The target was a NIPSNAP domain-containing protein from Thermobacillus, possibly a single domain of a longer chain.

Target sequence: MFICFAEYRIAEENRERYLELMARLRPSYPMVYLYEGTDQPGLFVEVWEAGTREEAERLRAMRLAPDSPWNPVNRLASGTVRMWMFHSV

The binder was a nanobody of 116 residues, numbered here sequentially along the chain.

Starting binder sequence: QVQLQESGGGLVQAGGSLRLSCVASGRTLSIGNMVWFRQAPGKERKFVAAIGWSRTKEAESVKGRFTISRDNAKNTVHLQMNSLKPEDTAVYYCHSFDVDDYKDYWGKGTQVTVSS

Backbone model:
Amino acid sequence: MFICFAEYRIAEENRERYLELMARLRPSYPMVYLYEGTDQPGLFVEVWEAGTREEAERLRAMRLAPDSPWNPVNRLASGTVRMWMFHSV
Amino acid sequence: QVQLQESGGGLVQAGGSLRLSCVASGRTLSIGNMVWFRQAPGKERKFVAAIGWSRTKEAESVKGRFTISRDNAKNTVHLQMNSLKPEDTAVYYCHSFDVDDYKDYWGKGTQVTVSS
Repeated sequence: MFICFAEYRIAEENRERYLELMARLRPSYPMVYLYEGTDQPGLFVEVWEAGTREEAERLRAMRLAPDSPWNPVNRLASGTVRMWMFHSV
Repeated sequence: QVQLQESGGGLVQAGGSLRLSCVASGRTLSIGNMVWFRQAPGKERKFVAAIGWSRTKEAESVKGRFTISRDNAKNTVHLQMNSLKPEDTAVYYCHSFDVDDYKDYWGKGTQVTVSS
């Protein structure tokens, strides 16, 4: 199994908009899991699951594309959103 | 292209059960991701349940009553609906996002009607 991992901060003034946006986006993307730092409020982690490396590469490309439905998430995050790929061991 | 086809809808009394199926054809659902939505007359489509690679998700209103499952060999996803209530009356749609062409695919829907 493969995952794509992204970690970013959402400023407190953007938190409500971010969570509302995620609530609208996530139902159509069952491979996505969202977490907030237990001891780091405002730090969020997205985990995207994929069955193959090729699927993970395509999910990462889509998630980061300027025309992606997810691009508004990038505009709410502090800094540039980057995404890393990992596989199970 | 992906094509999705729902089946298994019908009329059932409250407290009854139905099993919906969504069969994918064309490009396979090897990524294993499918979502059930439902739409009551005059209402917007609402999330019901989803199945990903490792986990399932259910709307709070159906938790404990609906179970989603997958048969990858047949490219089929099932929604087992138990303890049906009149408020479950809706057209049920399956949906899949295809990562190969970045398009959302929808079935034509199957009607579920729960009578009192």

The site combined helical residues (Arg26 to Ser28, Glu54, Glu55, Arg58, Leu59, Ala61, Met62), strand residues (Val32, Tyr33, Tyr35, Glu49, Ala50) and loop residues (Met1, Tyr29 to Met31, Gly51). It therefore offered nonpolar and aromatic surface alongside a cluster of glutamates and two arginines.

In the starting model, binder Val35, Phe37 and Phe47 lay against target Pro27 and Pro30. The CDR2 residues Trp53, Ser54, Arg55 and Lys57 faced the strands, and CDR3, from His95 to Tyr102, covered Ser28, Tyr29 and the helix bearing Arg58 and Met62. Every structure and every binding outcome described here was calculated; none was measured in the laboratory.

## Variant 1: p.Phe97Tyr

This substitution was made in CDR3 of the starting design, the first reference. Binder Phe97 packed against target Tyr29 and Met62.

Prediction: p.Phe97Tyr in the binder — weakens binding to the target. The starting design was retained. Tyr97 kept both contacts, and binder Arg55 gained a salt bridge with target Glu49. The added hydroxyl was possibly unwelcome in a largely nonpolar contact.

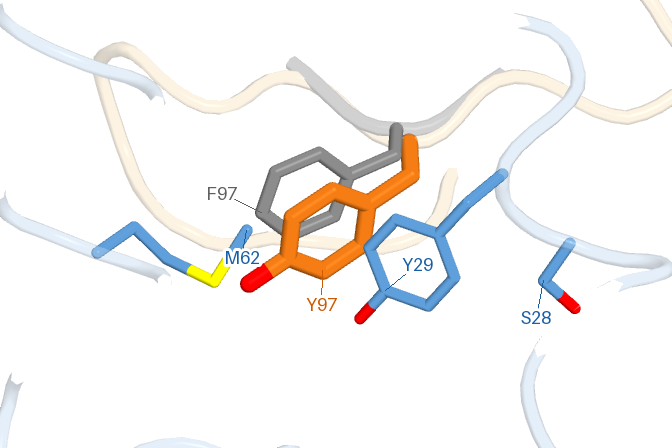
Close-up of p.Phe97Tyr, old side chain gray and new one orange, with target Ser28, Tyr29 and Met62 in blue. Only one of the repeated predictions is pictured each time, with dashes for its possible hydrogen bonds; the text goes by what most predictions agree on, which may be fewer bonds.

## Variant 2: p.Asp100Phe

Binder Asp100, also in CDR3, formed a salt bridge with target Arg58.

With p.Asp100Phe taken on, the binder's engagement with the target was predicted to be greatly enhanced, and the variant became the best design so far. Phe100 packed on target Glu54, Glu55 and Arg58, and its backbone hydrogen-bonded to Arg58. Binder Trp53 lost its packing and hydrogen bond with Glu55. The gain plausibly reflected broader contact and the removal of a negative charge near two glutamates, which together outweighed the lost salt bridge.

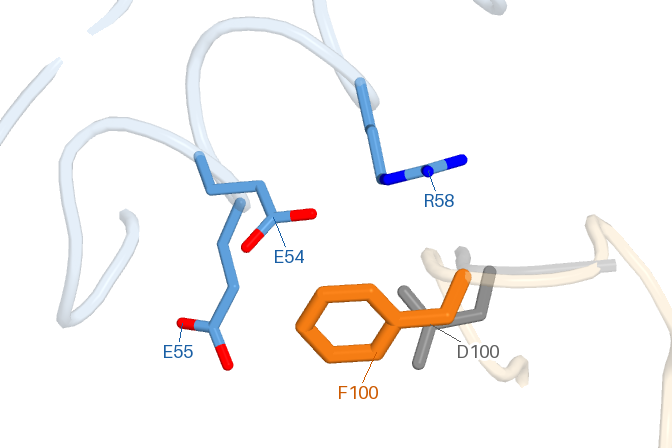
Close-up of p.Asp100Phe beside target Glu54, Glu55 and Arg58.

## Variant 3: p.Asp104His

Binder Asp104, near the end of CDR3, had no steady contact with the target.

Against the best design so far, p.Asp104His likely won on binding, by a plain margin, and it was carried forward. His104 packed on target Tyr29 and hydrogen-bonded to it, while binder Ala50 lost its contact with Pro30. An aromatic, polar side chain probably suited Tyr29, which offers both a ring and a hydroxyl.

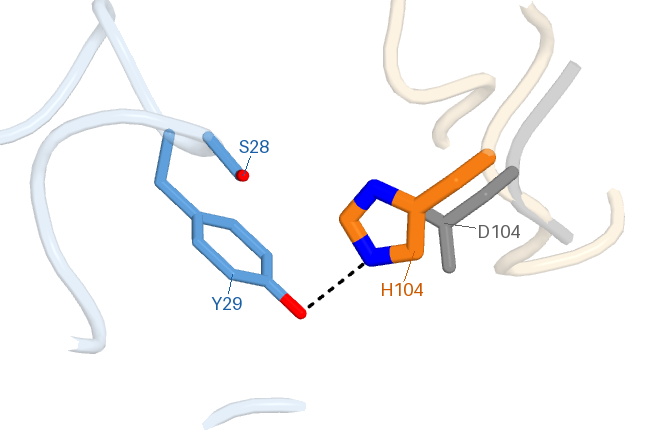
Close-up of p.Asp104His beside target Ser28 and Tyr29.

## Variant 4: p.Val99Asn + p.Tyr102Ile

Both substitutions fell in CDR3. Binder Val99 packed on target Glu55, Arg58 and Leu59, with a backbone hydrogen bond to Arg58. Tyr102 packed on Arg58 and Met62, and its side chain hydrogen-bonded to the backbone of Arg58.

Given p.Val99Asn + p.Tyr102Ile, the variant was expected to fall far short of the best design so far, which was kept. Asn99 retained only Glu55 and Leu59. Ile102 packed on Arg58, Leu59 and Met62 but could not replace the tyrosine's hydrogen bond. Losing both hydrogen bonds to Arg58 probably contributed, though the two substitutions were not separated.

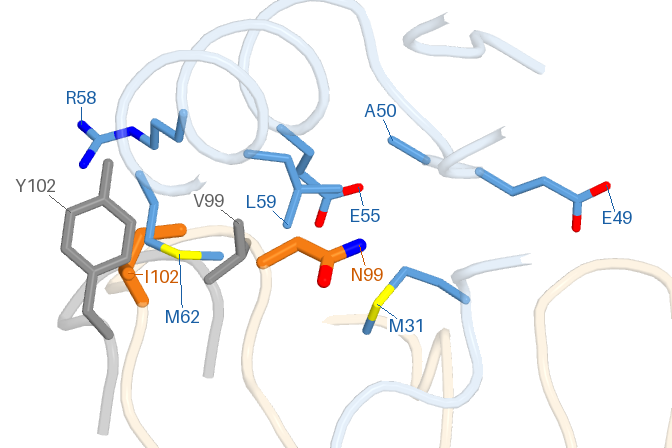
Close-up of p.Val99Asn + p.Tyr102Ile, with target residues including Glu55, Arg58, Leu59 and Met62.

## Variant 5: p.Leu29Ala + p.Trp53Leu

Binder Leu29, in CDR1, had no steady target contact. Trp53, in CDR2, packed on target Glu49, Ala50 and Gly51.

Prediction: p.Leu29Ala + p.Trp53Leu in the binder — strengthens binding to the target. The improvement was plain, and the pair was carried forward. Ala29 still made no steady contact. Leu53 kept Glu49 and Ala50 but not Gly51, and binder His104 additionally packed on Ser28. These contacts did not clearly explain the gain, nor could it be assigned to either substitution.

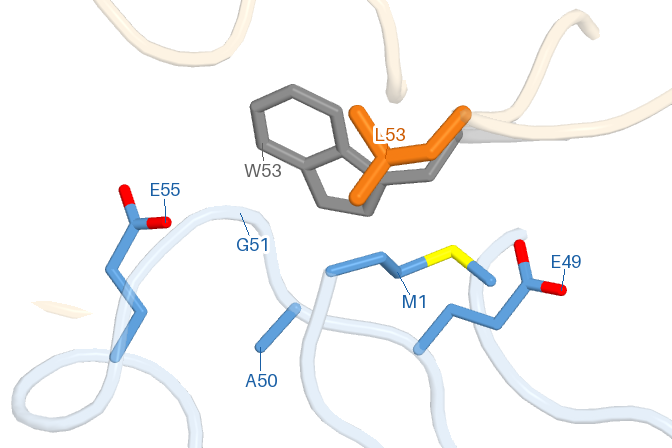
Close-up of p.Trp53Leu, with target Met1, Glu49, Ala50, Gly51 and Glu55.

## Variant 6: p.Ser30Lys

Binder Ser30, in CDR1, had no steady contact with the target.

With p.Ser30Lys taken on, the binder's engagement with the target was predicted to be preserved at about the same level. The variant was not adopted. Lys30 also made no steady contact, although binder Asn33 now packed on target Pro30. A side chain clear of the interface would be expected to matter little.

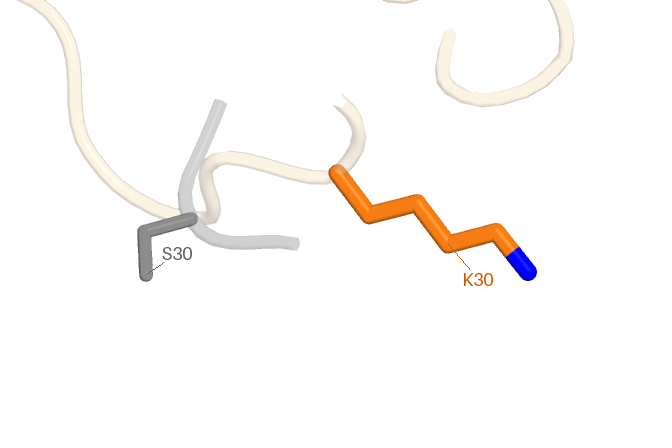
Close-up of p.Ser30Lys, the old binder laid onto the new pose, with no target residue near enough to be drawn.

## Variant 7: p.Arg55Val + p.Val99Tyr

Binder Arg55, in CDR2, packed on target Tyr33 and hydrogen-bonded to Tyr35. Val99, in CDR3, packed on Glu55, Arg58 and Leu59, with its backbone hydrogen-bonded to Arg58.

Against the best design so far, p.Arg55Val + p.Val99Tyr likely lost on binding, and it was set aside. Val55 kept Tyr33 but not the hydrogen bond. Tyr99 packed on Glu54, Glu55 and Arg58 and kept its backbone bond, yet binder Phe100 lost its packing on those same three residues. The larger Tyr99 may have displaced its neighbor; the share of each substitution remained unresolved.

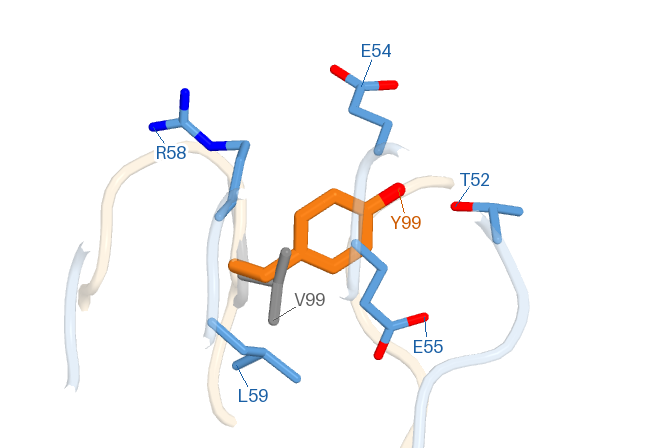
Close-up of p.Val99Tyr, with target Thr52, Glu54, Glu55, Arg58 and Leu59.

## Variant 8: p.Ser54Leu + p.Asp101Gly

Binder Ser54, in CDR2, hydrogen-bonded to target Glu49 through both its backbone and its side chain. Asp101, in CDR3, made only marginal contact with Arg58.

Given p.Ser54Leu + p.Asp101Gly, the variant was expected to fall far short of the best design so far, which stood. Leu54 packed on Met1 instead, both bonds to Glu49 disappeared, and binder Leu53 lost its packing there. Gly101 had no steady contact. A nonpolar side chain cannot hydrogen-bond to glutamate, a likely part of the loss, although the substitutions were tested only together.

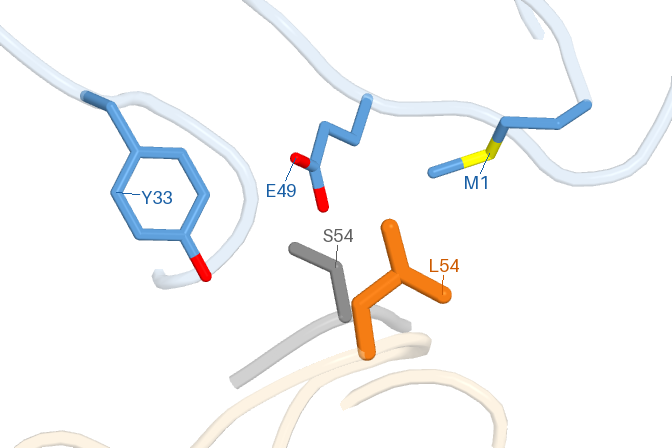
Close-up of p.Ser54Leu, with target Met1, Tyr33 and Glu49.

## Variant 9: p.Phe100Tyr

Binder Phe100 packed on target Glu54, Glu55 and Arg58 and formed a backbone hydrogen bond with Arg58.

Prediction: p.Phe100Tyr in the binder — leaves binding to the target about as it is. Phenylalanine was kept. Tyr100 preserved every contact and added a hydrogen bond to Glu55. The shared aromatic ring probably accounted for the similarity, with little net benefit from the extra bond.

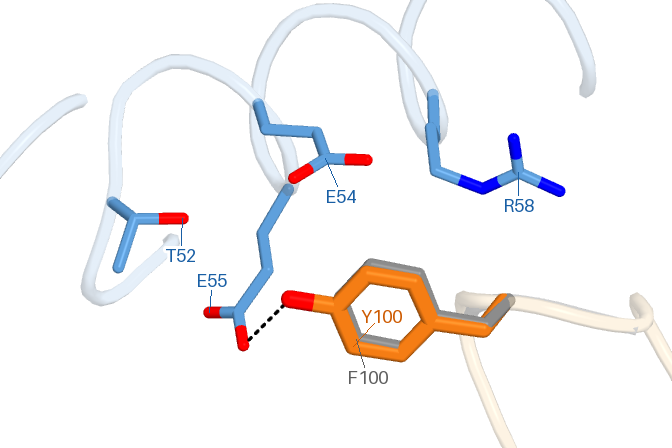
Close-up of p.Phe100Tyr, with target Thr52, Glu54, Glu55 and Arg58.

## Variant 10: p.His104Asp

Binder His104 packed on target Ser28 and Tyr29 and hydrogen-bonded to Tyr29. This substitution restored the starting residue at that position.

With p.His104Asp taken on, the binder's engagement with the target was predicted to be impaired, and histidine stayed. Asp104 made no steady contact, while binder Ala50 regained packing on Pro30. The loss of aromatic contact with Tyr29 was the likeliest reason.

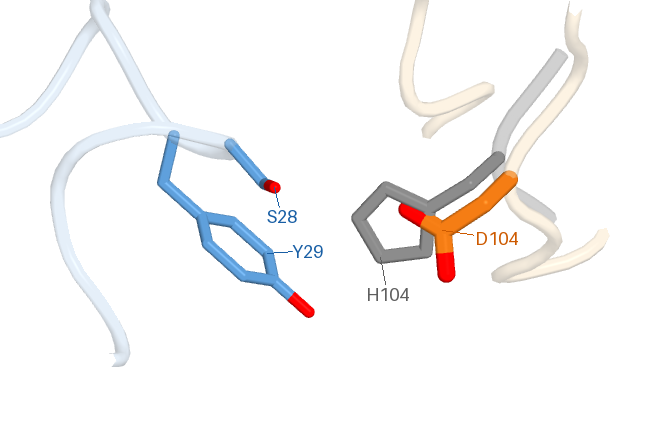
Close-up of p.His104Asp beside target Ser28 and Tyr29.

## Variant 11: p.Arg55Tyr

Binder Arg55 packed on target Tyr33 and hydrogen-bonded to Tyr35.

Against the best design so far, p.Arg55Tyr likely lost on binding, so arginine was retained. Tyr55 packed on Pro30, Met31 and Tyr33, and its side chain hydrogen-bonded to the backbone of Met31. These new contacts apparently did not compensate for the lost bond to Tyr35.

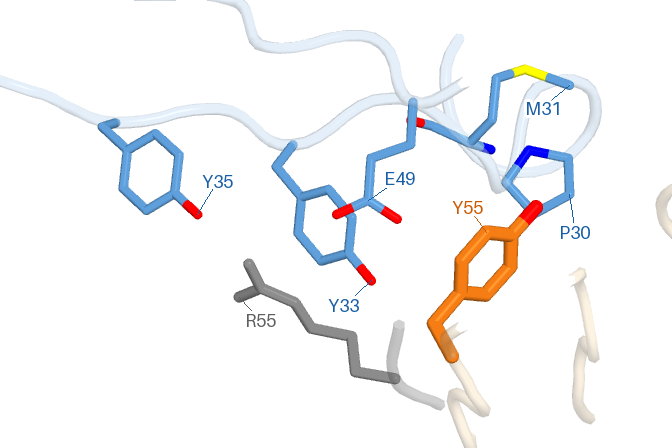
Close-up of p.Arg55Tyr, with target Pro30, Met31, Tyr33, Tyr35 and Glu49.

## Variant 12: p.Asn33Gly

Binder Asn33, in CDR1, packed on target Met31.

Given p.Asn33Gly, the variant was expected to roughly equal the best design so far in binding the target, and it was not adopted. Gly33 left only a slight contact with Pro30, and binder Lys57 lost its hydrogen bond to the Pro30 backbone. The asparagine side chain therefore seemed to contribute little.

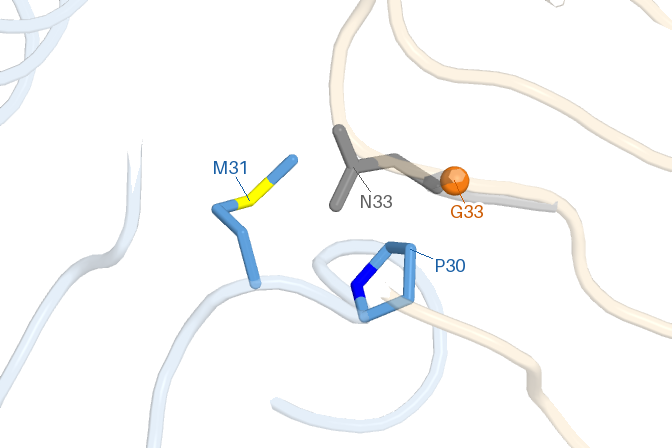
Close-up of p.Asn33Gly beside target Pro30 and Met31.

## Variant 13: p.Phe97Ile

Binder Phe97 still packed on target Tyr29 and Met62.

Prediction: p.Phe97Ile in the binder — greatly weakens binding to the target. Phenylalanine was retained. Ile97 kept Tyr29 but lost Met62. Around it, binder Val99 lost Arg58 and Leu59, and Phe100 lost Glu54; Asn33 gained Pro30 and Tyr102 gained Leu59. Without an aromatic ring, the side chain probably filled this contact poorly.

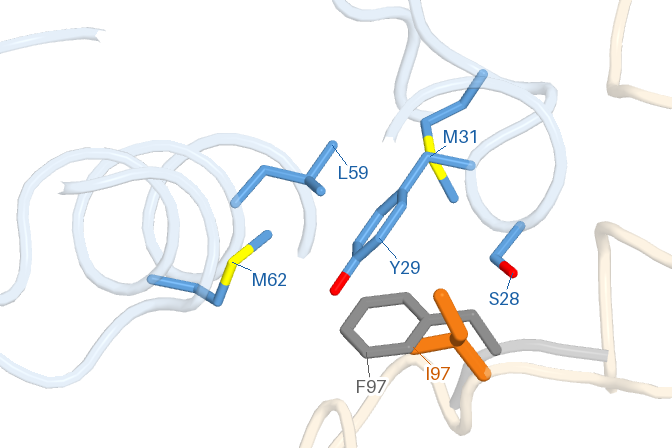
Close-up of p.Phe97Ile, with target Ser28, Tyr29, Met31, Leu59 and Met62.

## Variant 14: p.Ser30Asp

Binder Ser30 remained without steady target contact.

With p.Ser30Asp taken on, the binder's engagement with the target was predicted to be preserved, at nearly the same level, and serine was kept. Asp30 came near target Glu55, which carries the same charge. Any repulsion was presumably too weak to matter at this peripheral position.

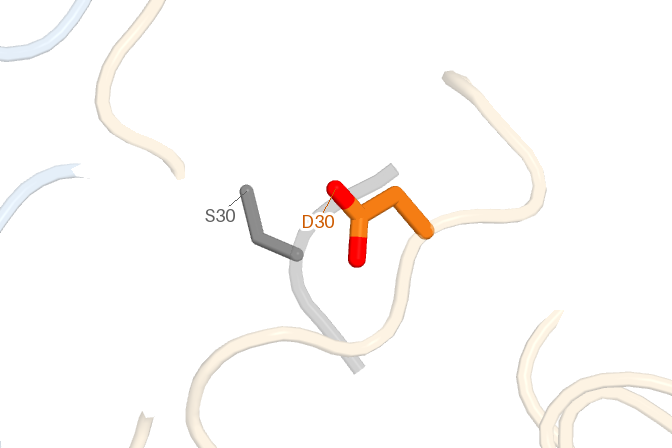
Close-up of p.Ser30Asp, the old binder laid onto the new pose, with no target residue near enough to be drawn.

## Variant 15: p.Ala50Tyr + p.Phe100Tyr

Binder Ala50, in CDR2, made only slight contact with target Pro30. Phe100 packed on Glu54, Glu55 and Arg58, with a backbone hydrogen bond to Arg58.

Against the best design so far, p.Ala50Tyr + p.Phe100Tyr likely lost on binding, and neither substitution was adopted. Tyr50 packed on Pro30, Tyr100 kept the contacts of Phe100, and binder Phe97 gained Met31. Because p.Phe100Tyr alone had been predicted roughly neutral, suspicion fell on p.Ala50Tyr, perhaps through its bulk; the contacts themselves showed no loss.

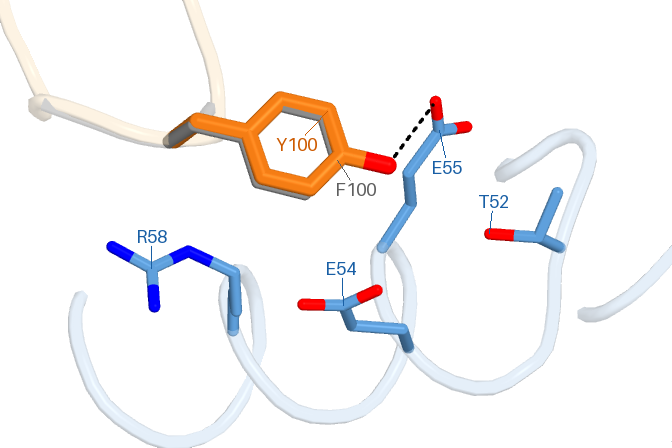
Close-up of p.Phe100Tyr in the paired variant, with target Thr52, Glu54, Glu55 and Arg58.

## Variant 16: p.Lys57Arg

Binder Lys57, in CDR2, packed on target Tyr33 and hydrogen-bonded to the backbones of Pro30 and Val32, despite lying near the like-charged Arg26.

Given p.Lys57Arg, the variant was expected to equal, or nearly equal, the best design so far in binding the target, and lysine was kept. Arg57 reproduced every contact, consistent with its matching positive charge.

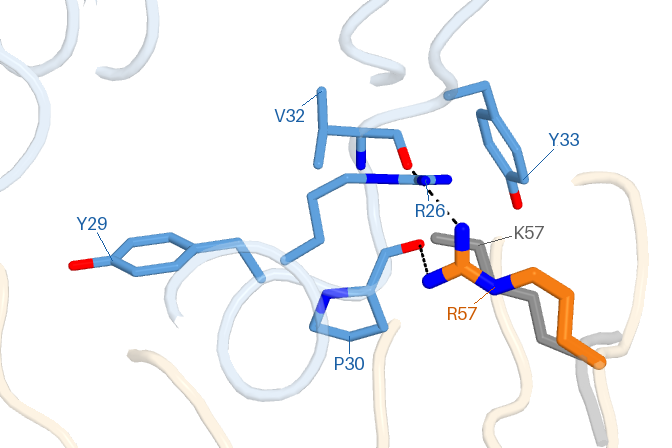
Close-up of p.Lys57Arg, with target Arg26, Tyr29, Pro30, Val32 and Tyr33.

## Final design

The best design overall was the one reached with p.Leu29Ala + p.Trp53Leu, which also carried p.Asp100Phe and p.Asp104His. It was predicted to bind far better than the starting design.

Final binder sequence: QVQLQESGGGLVQAGGSLRLSCVASGRTASIGNMVWFRQAPGKERKFVAAIGLSRTKEAESVKGRFTISRDNAKNTVHLQMNSLKPEDTAVYYCHSFDVFDYKHYWGKGTQVTVSS

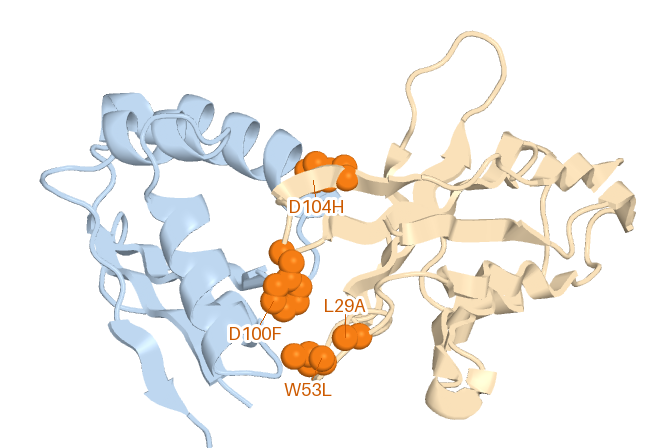
The whole final complex, target pale blue and binder pale orange, with side chains that differ from the start as orange spheres.

## What this target wants from a binder

The predictions favored an aromatic CDR3. Position 97 called for phenylalanine against Tyr29 and Met62: tyrosine was predicted to be worse and isoleucine much worse. Position 100 favored phenylalanine or tyrosine over aspartate beside Glu54, Glu55 and Arg58. Position 104 favored histidine over aspartate, next to Ser28 and Tyr29. Val99 and Tyr102 also appeared worth keeping for their bonds to Arg58, but their replacements were tested only in combinations.

In CDR2, arginine at position 55 was favored for its bond to Tyr35, and lysine or arginine served equally at 57. Ser54 was best left able to hydrogen-bond to Glu49, and position 50 small, although both lessons rest on paired substitutions. Leucine at 53 was acceptable alongside alanine at 29, with their separate effects unknown. Positions 30 and 33 tolerated the changes tried. The contacts of Val35, Phe37, Phe47 and His95 were never tested.

The predictions advised against aspartate at 100 or 104, loss of the aromatic ring at 97, and trading the Arg55 bond to Tyr35 for packing alone.